The target is a DUF4326 domain-containing protein from Streptomyces: MTVVCLKGRRDDPEIKDVVYVGRPMYQGGWHLAGHLLANPFKVGKHGTAEDVVAKYRVWLDQHRDLVARELPRLKGQRLGCWCPEGEPCHARVLAELADAAEVTP

The starting binder is an antibody Fv: VH: EVQLLESGGGLVQPGGSLRLSCAASGFNFLYSLMSWVRQAPGKGLELVSDIGTEAERYATYYSDSVKDRFTISRDDSKNTLYLQMNSLRAEDTAVYYCTVILNTPFYYWGQGTLVTVSS VL: DIQLTQSPSSLSASVGDRVTITCRASQSLIDDGDNLLHWYQQKPGKAPKLLIYRASKLQSGVPSRFSGSGSGTDFTLTISSLQPEDFATYYCQHDLDLPPTFGGGTKVEIK

Backbone model:
């Protein structure tokens, strides 16, 4: 699974097929509806970036029915978020979980 | 290719009702905010209503001119957007467009369906 | 809501004339260096067609006689040499945030 950072790429044709997995973004010329698996935790308010991702993993475990419904729709997709590459990111958690699932494409 | 196909327009008397439909294809309807825009004869474009996705709890926007008379809805299983129009008035006479904005620069429009409200 | 005020509301011009249409926003439309203001052409009986996006970028397939300029709150659409097929109504629209609103339109009549 590939995670794509959307910052600075609003007009980039390479992101047209990316599945956005964040909170709603309708500002700045973006037209991105929110995703049901968007991270409900914010860096600062809920801890460090590492703390937020750890809380997110627990949140996914508490929402297993939602994950079971939505995660298969993400398999094989490029996932869009705002996090810089190499930083803790909920989209990377989703990519990890989708790759670990025993699902033939 | 994005396609938006409106239907359900027609002639109706004041106080009457109509339901518009928009069949959508060629984009991910499930992840898209959908809109109705109308244009009265000889007038400008007016945003009528928006509806968000399931993740946005189907949050709606209505212009003041239609609030409490029109209801936007969507059926994600059928990729279909709806506009229920009640208590219709002469000033609701317009071409109604189903629209979506997919990330820049593309604002996609259907061909429109004419609603005429007259006695 | 962001208000967009177009002027003039209508104009008449001859083939070959330079035509200028303005759009003023109730607040700045700049986000991260981009002006989030777009221009559309609408011919009678047709849905609007995108001409210019981000204030100045020409959409594919649009003749080069169309150009856009301006920044912040004040924007201009220019037709450098009006052609008979340019009879239409022109709208500005923003997408800085929801709801994306339209200007009132400018009707261009060729005489």
């Amino acid at each position: 699974m590939t995670v794509v950072c959307l910052k600075g790429r609003r007009d980039d044709p390479e992101i047209k097929d990316v599945v956005y997995v964040g909170r709603p973004m309708y500002q700045g010329g973006w037209h991105l509806a929110g995703h049901l698996l968007a991270n409900p935790f914010k860096v600062g308010k809920h801890g460090t970036a590492e703390d937020v991702v750890a809380k997110y993993r627990v949140w996914l475990d508490q929402h297993r029915d939602l994950v079971a419904r939505e995660l298969p729709r993400l398999k094989g997709q490029r996932l869009g978020c705002w996090c810089p590459e190499g930083e803790p990111c909920h989209a990377r958690v989703l990519a990890e979980l989708a790759d670990a699932a025993e699902v033939t494409p | 290719e994005v396609q938006l196909l409106e239907s359900g327009g027609g002639l109706v008397q004041p106080g009457g009702s109509l339901r518009l439909s928009c069949a959508a294809s060629g984009f991910n309807f499930l992840y898209s905010l959908m809109s109705w825009v109308r244009q009265a004869p000889g007038k400008g474009l007016e945003l009528v209503s928006d509806i968000g996705t399931e993740a946005e709890r189907y949050a709606t926007y209505y212009s003041d001119s239609v609030k409490d008379r029109f209801t936007i809805s969507r059926d994600d299983s059928k990729n279909t957007l709806y506009l229920q129009m009640n208590s219709l008035r002469a000033e609701d006479t317009a071409v109604y467009y189903c629209t979506v904005i997919l990330n820049t620069p593309f604002y996609y429009w259907g061909q429109g369906t004419l609603v005429t409200v007259s006695s | 809501d962001i208000q967009l005020t177009q002027s003039p509301s209508s104009l008449s011009a001859s083939v070959g004339d330079r035509v200028t249409i303005t759009c003023r926003a109730s607040q700045s439309l700049i986000d991260d260096g981009d002006n989030l203001l777009h221009w559309y052409q609408q011919k009678p009986g047709k849905a609007p067609k995108l001409l210019i996006y981000r204030a100045s970028k020409l959409q594919s397939g649009v003749p080069s006689r169309f150009s856009g300029s301006g920044s912040g709150t004040d924007f201009t659409l220019t037709i450098s040499s009006l052609q008979p097929e340019d009879f239409a109504t022109y709208y500005c629209q923003h997408d800085l945030d929801l709801p994306p609103t339209f200007g009132g339109g400018t009707k261009v009549e060729i005489k």

Each chain is numbered sequentially; H: and L: mark heavy- and light-chain residues, and unprefixed residues are the target's. The site spans the charged Arg10–Asp11 pair, the stretch from Pro13 to Val19, the loop from Pro24 to Leu36, and a helix bearing Arg69, Glu70 and Arg73.

None of these binders has been made or tested, so every structure and outcome is a prediction. Each variant is compared with the parent, the best design so far.

## Variant 1

What happens with arginine in place of H:Glu56, histidine in place of H:Asn103 and tryptophan in place of L:Arg54? H:Glu56 hydrogen-bonds to Tyr26 and the Gly34 backbone, H:Asn103 grazes Ile15 and Trp30, and L:Arg54 forms a salt bridge with Asp11.

Result: The calculation strongly disfavors the trio and finds no reliable pose. Lost polar partnerships may be responsible.

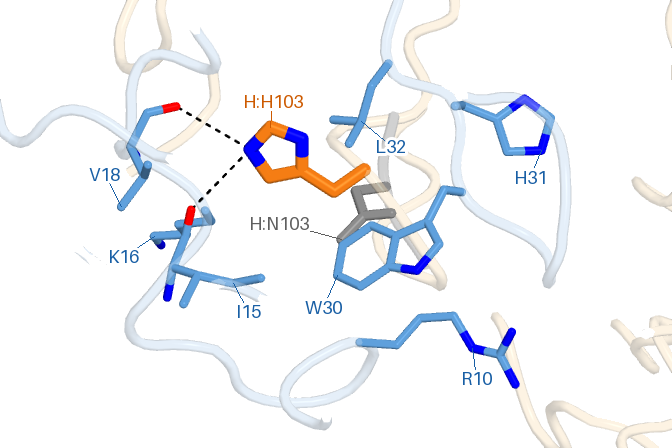
Histidine in place of H:Asn103 near Ile15, Trp30 and His31, with the old side chain gray, the new orange and target residues blue. In every panel, a dashed line is a polar contact in that particular model; the text counts only contacts that most of the models share.

## Variant 2

How about phenylalanine in place of H:Tyr31, glutamine in place of L:Arg54 and asparagine in place of L:Asp95? The tyrosine rests on Val19 and His35, the arginine pairs with Asp11, and the aspartate hydrogen-bonds to Gly29 and His31.

Result: Binding is predicted to weaken greatly, and the pose is uncertain. Similar shapes may not compensate for removing a hydroxyl and two charges.

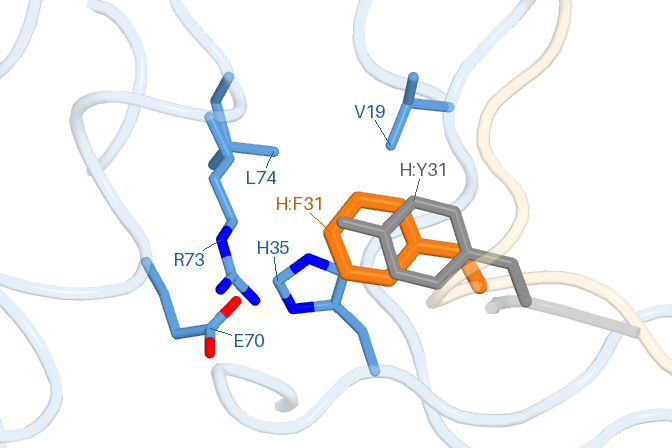
Phenylalanine in place of H:Tyr31, near Val19 and His35.

## Variant 3

What does isoleucine do in place of H:Leu30, which lies against Arg73 from CDR-H1?

Result: It is expected to help, and is carried forward. Isoleucine meets the same arginine, while L:Asp34 loses its packing against Arg10. The contacts do not explain the gain.

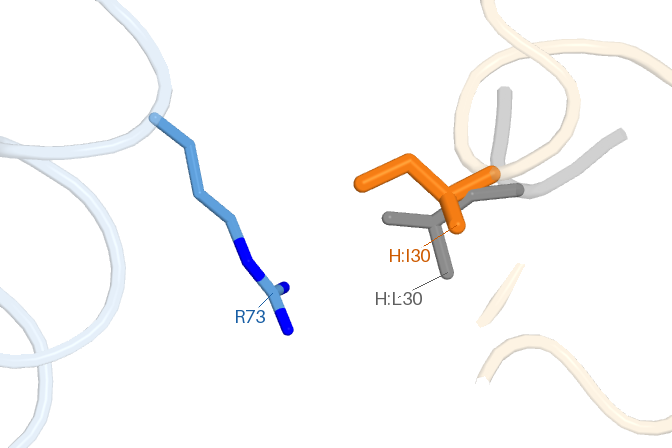
Isoleucine in place of H:Leu30, beside Arg73.

## Variant 4

What of tyrosine in place of H:Pro105, a CDR-H3 residue that only brushes Arg10?

Result: This is predicted to be very harmful, with no dependable pose. In this parent, the loop may need proline's rigidity or struggle to accommodate the ring.

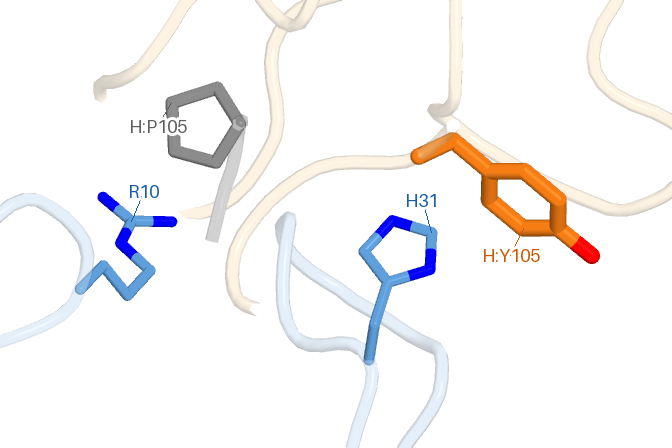
Tyrosine in place of H:Pro105 near Arg10 and His31, laid onto the parent's pose.

## Variant 5

How does leucine fare in place of H:Asn28, at the fringe of Asp17 and Val19?

Result: The calculation disfavors it. Contact stays just as faint, so the hydrophobic side chain probably gains little burial.

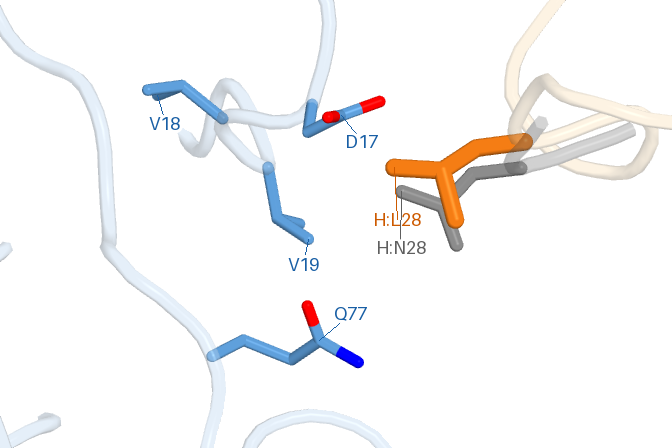
Leucine in place of H:Asn28, near Asp17 and Val19.

## Variant 6

What follows from lysine in place of H:Glu56, threonine in place of H:Ile101 and glutamate in place of L:Asp34? The old residues respectively hydrogen-bond to Tyr26, pack against His31 and pair with Arg10.

Result: Together they are expected to hurt badly, and no trustworthy pose emerges. Lysine cannot accept Tyr26's hydrogen bond, one possible cause among several.

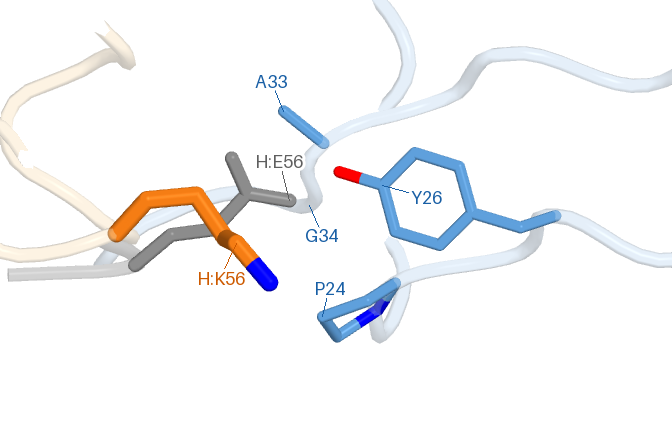
Lysine in place of H:Glu56, near Pro24, Tyr26 and Ala33.

## Variant 7

Consider isoleucine in place of H:Asn103, which hydrogen-bonds to the Ile15 backbone and touches Leu32. What changes?

Result: The mutation is predicted to weaken binding sharply. Isoleucine packs against Ile15, Val18, Trp30 and Leu32, but its side chain cannot hydrogen-bond. Despite the hydrophobic neighbours, the target's backbone apparently needs a polar partner here.

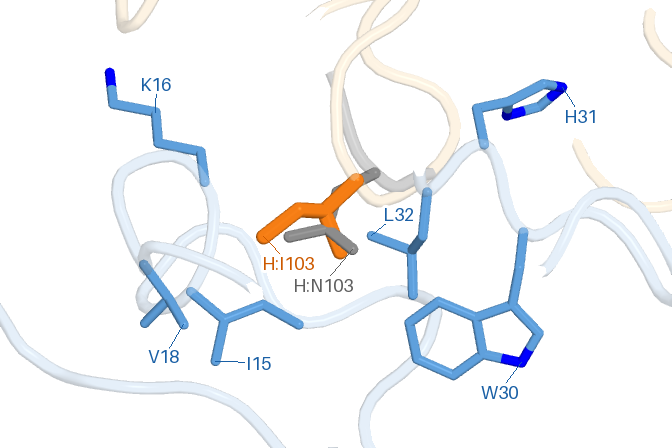
Isoleucine in place of H:Asn103, among Ile15, Val18, Trp30 and Leu32.

## Variant 8

What about tryptophan in place of H:Phe106 and glycine in place of L:Asp95? The phenylalanine sits on Asp11 and Pro13; the aspartate touches His31 and bonds backbone to backbone with Gly29.

Result: The pair is heavily disfavored by the calculation. Tryptophan makes no lasting contact. Glycine's backbone bonds to His31, but the Gly29 bond disappears, as does that between L:Leu96 and Gly28. Added flexibility may loosen CDR-L3.

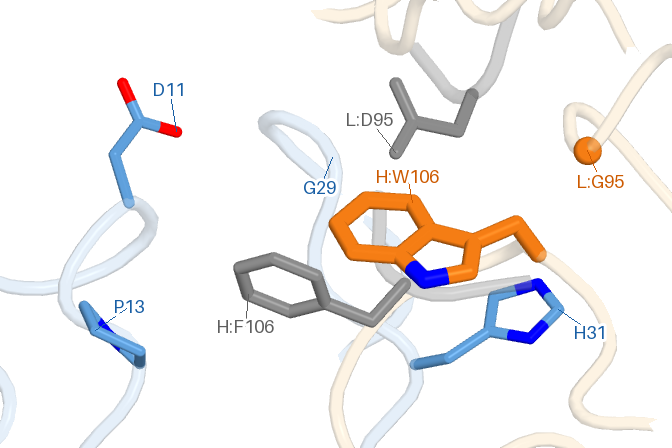
Glycine in place of L:Asp95 and tryptophan in place of H:Phe106, with Asp11, Pro13, Gly29 and His31.

## Variant 9

What comes of tyrosine in place of H:Ser32, lysine in place of H:Pro105 and leucine in place of L:Asp34? The serine has no steady contact, the proline skims Arg10, and the aspartate makes a salt bridge to it.

Result: The set is predicted to strengthen binding and becomes the parent. Tyrosine lightly touches Lys16, Val18 and His31, lysine grazes Asp11, and leucine brushes Arg10. H:Thr104 gains packing on Trp30, so CDR-H3 may sit better, though no single mutation can be credited.

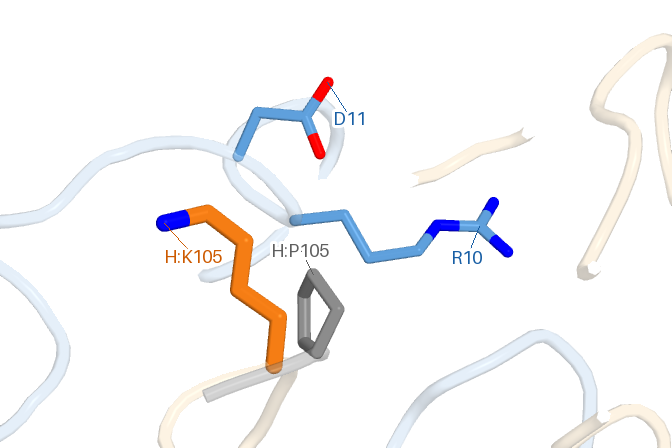
Lysine in place of H:Pro105, near Arg10 and Asp11.

## Variant 10

What if we put threonine in place of H:Tyr32 and tyrosine in place of H:Leu102? The old tyrosine grazes Lys16, Val18 and His31, and the leucine lies against Lys16.

Result: A large loss of binding is predicted, with no credible pose. Shrinking one side chain and enlarging the other may spoil the fit around Lys16.

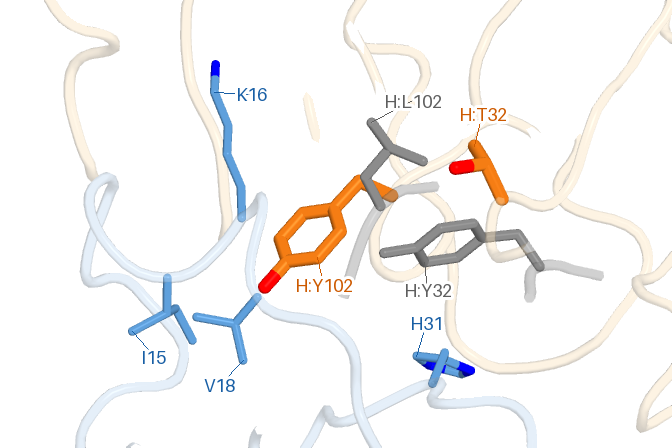
Tyrosine in place of H:Leu102 and threonine in place of H:Tyr32, near Lys16, Val18 and His31.

## Variant 11

How do isoleucine in place of H:Tyr31, alanine in place of H:Glu54 and phenylalanine in place of L:Tyr53 combine? H:Tyr31 covers Val19 and His35, H:Glu54 touches Leu36 and pairs with Arg69 near the like-charged Glu70, and the framework's L:Tyr53 meets Asp11.

Result: They are expected to hurt severely, leaving the pose unresolved. Losing a ring and a salt bridge may outweigh any relief from repulsion.

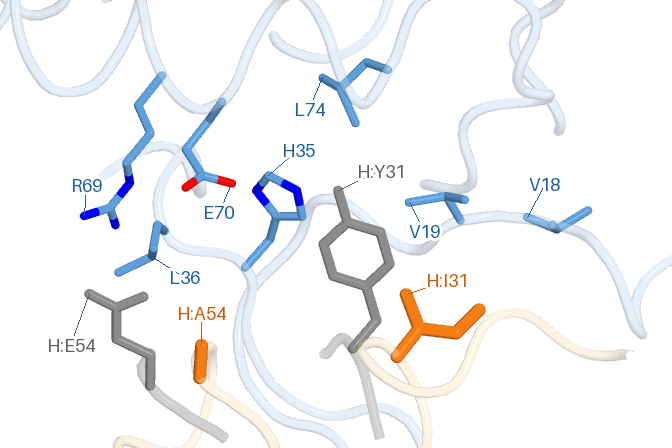
Isoleucine in place of H:Tyr31 and alanine in place of H:Glu54 near Val19, His35 and Arg69, laid onto the parent's pose.

## Variant 12

What happens with tyrosine in place of H:Lys105 and leucine in place of L:Pro100? The lysine grazes Asp11, and the proline has no stable contact.

Result: The calculation favors the pair, and both are kept. Tyrosine packs on Asp11 as L:Tyr53 lets go, and leucine reaches His31. Since the same tyrosine is disfavored in variant 4, its value seems to depend on the surrounding residues.

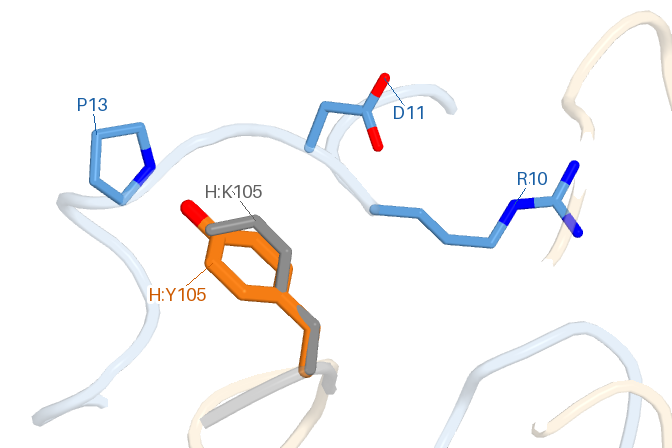
Tyrosine in place of H:Lys105, near Arg10, Asp11 and Pro13.

## Variant 13

What about leucine in place of H:Ile30, serine in place of H:Tyr32 and proline in place of L:Leu100, all starting residues? The parent's residues touch Arg73, the edges of Lys16 and Val18, and His31, respectively.

Result: This reversion is predicted to be very harmful. Leucine still meets Arg73, but serine and proline make no steady contact. Despite new hydrogen bonds elsewhere, H:Tyr105 leaves Asp11, H:Phe106 leaves Pro13, and H:Asn103 loses its Lys16 bond. H:Tyr32, L:Leu100 or both may support CDR-H3.

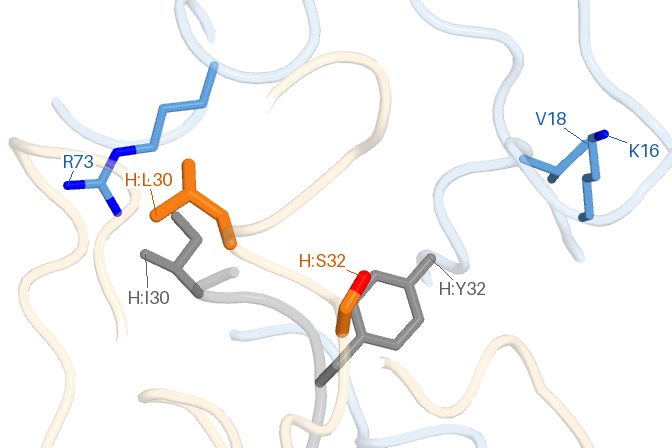
Leucine in place of H:Ile30 and serine in place of H:Tyr32, with Lys16, Val18 and Arg73.

## Variant 14

And leucine in place of H:Ile30, aspartate in place of L:Leu34 and asparagine in place of L:Asp97? The first two positions pack on Arg73 and Arg10; the third skirts Tyr26 and Gln27.

Result: The combination is predicted to be harmless but no improvement, so the parent stays. Leucine keeps Arg73 and asparagine grazes Tyr26. Aspartate pairs with Arg10, close to Asp11, while L:Asp32 loses its Arg10 salt bridge, probably an even trade.

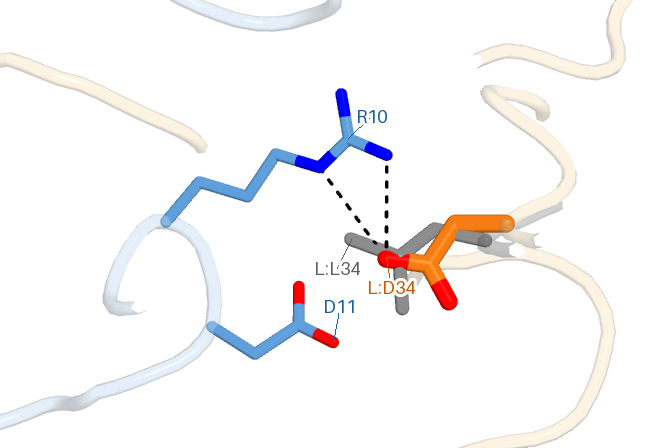
Aspartate in place of L:Leu34, near Arg10 and Asp11.

## Variant 15

What of phenylalanine in place of H:Ile101 and lysine in place of L:Arg54? The isoleucine contacts His31; the arginine pairs with Asp11 and hydrogen-bonds to the Arg10 backbone.

Result: Predicted binding weakens markedly, and the pose is unreliable. Lysine keeps the charge but may not span both partners, or phenylalanine may crowd His31.

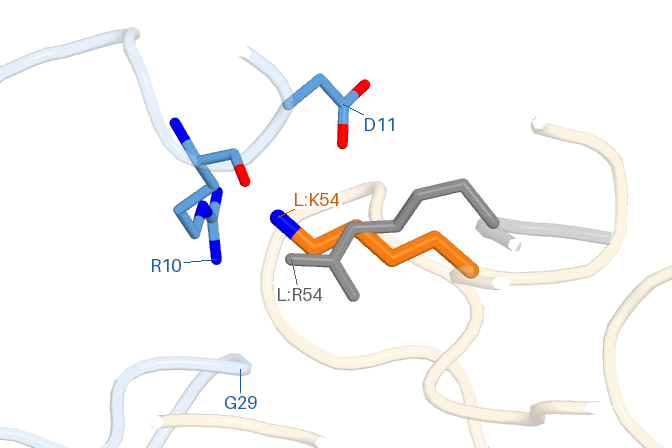
Lysine in place of L:Arg54 near Arg10 and Asp11, laid onto the parent's pose.

## Variant 16

How do tyrosine in place of L:Asp31 and aspartate in place of L:Leu34 fare? Both old residues engage Arg10, the first by a salt bridge and backbone hydrogen bond, the second by packing.

Result: They are expected neither to help nor to hurt, and are not kept. Tyrosine lies on Gln27 and Gly28, and the new aspartate pairs with Arg10 as L:Asp32 releases it. Arg10 seems content with different acidic partners.

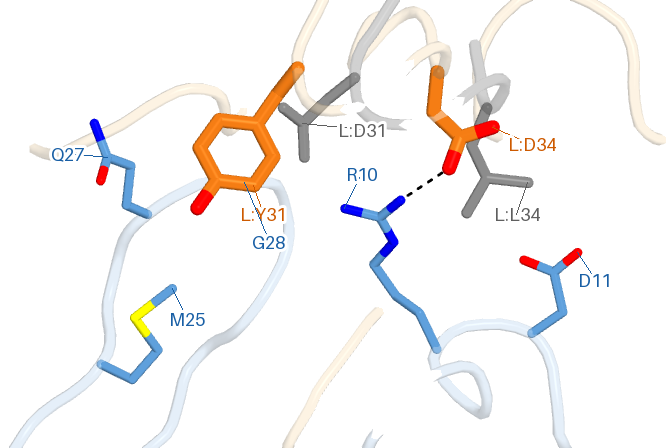
Tyrosine in place of L:Asp31 and aspartate in place of L:Leu34, near Arg10, Gln27 and Gly28.

## Variant 17

What follows from asparagine in place of H:Tyr31 and phenylalanine in place of H:Glu56? The tyrosine packs against Val19 and His35; the glutamate touches Ala33 and hydrogen-bonds to Tyr26.

Result: The calculation strongly disfavors them. Asparagine only skims Val19, Ala33 and His35, and phenylalanine touches just Pro24. The lost packing and hydrogen bond could each contribute.

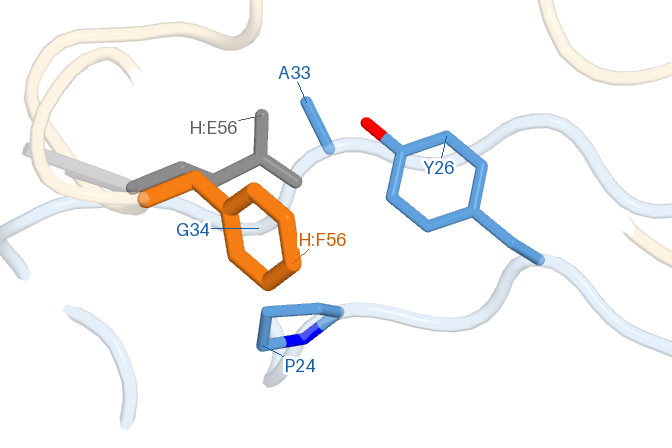
Phenylalanine in place of H:Glu56, near Pro24, Tyr26 and Ala33.

## Variant 18

What does arginine do in place of H:Tyr32, which lightly touches Lys16 and Val18?

Result: Predicted binding is essentially unchanged, and tyrosine stays. Arginine makes the same faint contacts, suggesting that size matters more here than aromaticity.

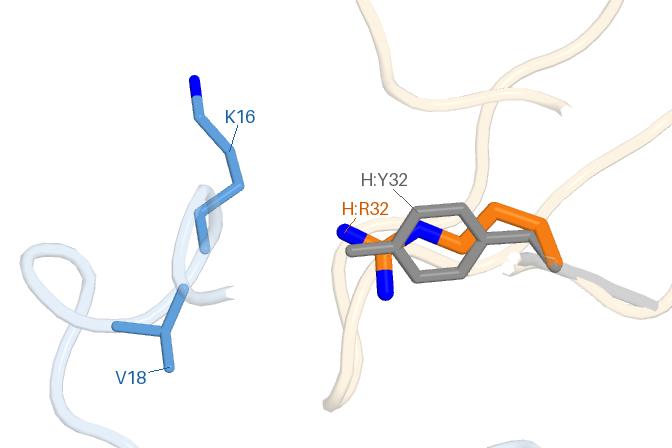
Arginine in place of H:Tyr32, near Lys16 and Val18.

## What the target wants

The best design is variant 12: VH: EVQLLESGGGLVQPGGSLRLSCAASGFNFIYYLMSWVRQAPGKGLELVSDIGTEAERYATYYSDSVKDRFTISRDDSKNTLYLQMNSLRAEDTAVYYCTVILNTYFYYWGQGTLVTVSS VL: DIQLTQSPSSLSASVGDRVTITCRASQSLIDDGLNLLHWYQQKPGKAPKLLIYRASKLQSGVPSRFSGSGSGTDFTLTISSLQPEDFATYYCQHDLDLPLTFGGGTKVEIK

It carries H:Ile30, H:Tyr32, H:Tyr105, L:Leu34 and L:Leu100, and is predicted to bind far better than the start, in a confidently modelled pose.

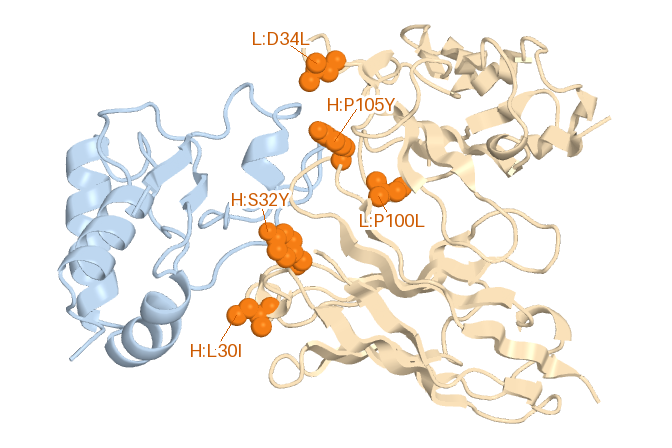
The final complex, with the target pale blue, the binder pale orange and side chains that differ from the start as orange spheres.

The predictions favor polar partners at specific points: H:Asn103 for the backbone of Ile15, Lys16 and Val18, H:Glu56 for Tyr26, H:Glu54 for Arg69, L:Arg54 for Asp11, and a CDR-L1 aspartate for Arg10. The backbone of L:Asp95 and L:Leu96 holds Gly29 and Gly28.

Around these, they favor aromatic packing from H:Tyr31 on Val19 and His35 and from H:Phe106 on Pro13, with aliphatic H:Ile101 and L:Leu100 against His31. H:Tyr105 suits Asp11 when accompanied by H:Tyr32 and L:Leu100. Position H:32 appears to want a large side chain, while H:30 and L:34 are more forgiving.

The predictions argue against hydrophobic replacements for H:Asn103 or H:Asn28. Every variant altering H:Tyr31, H:Glu56, H:Ile101, L:Arg54 or L:Asp95 is also strongly disfavored, so these are best preserved, although none is changed alone.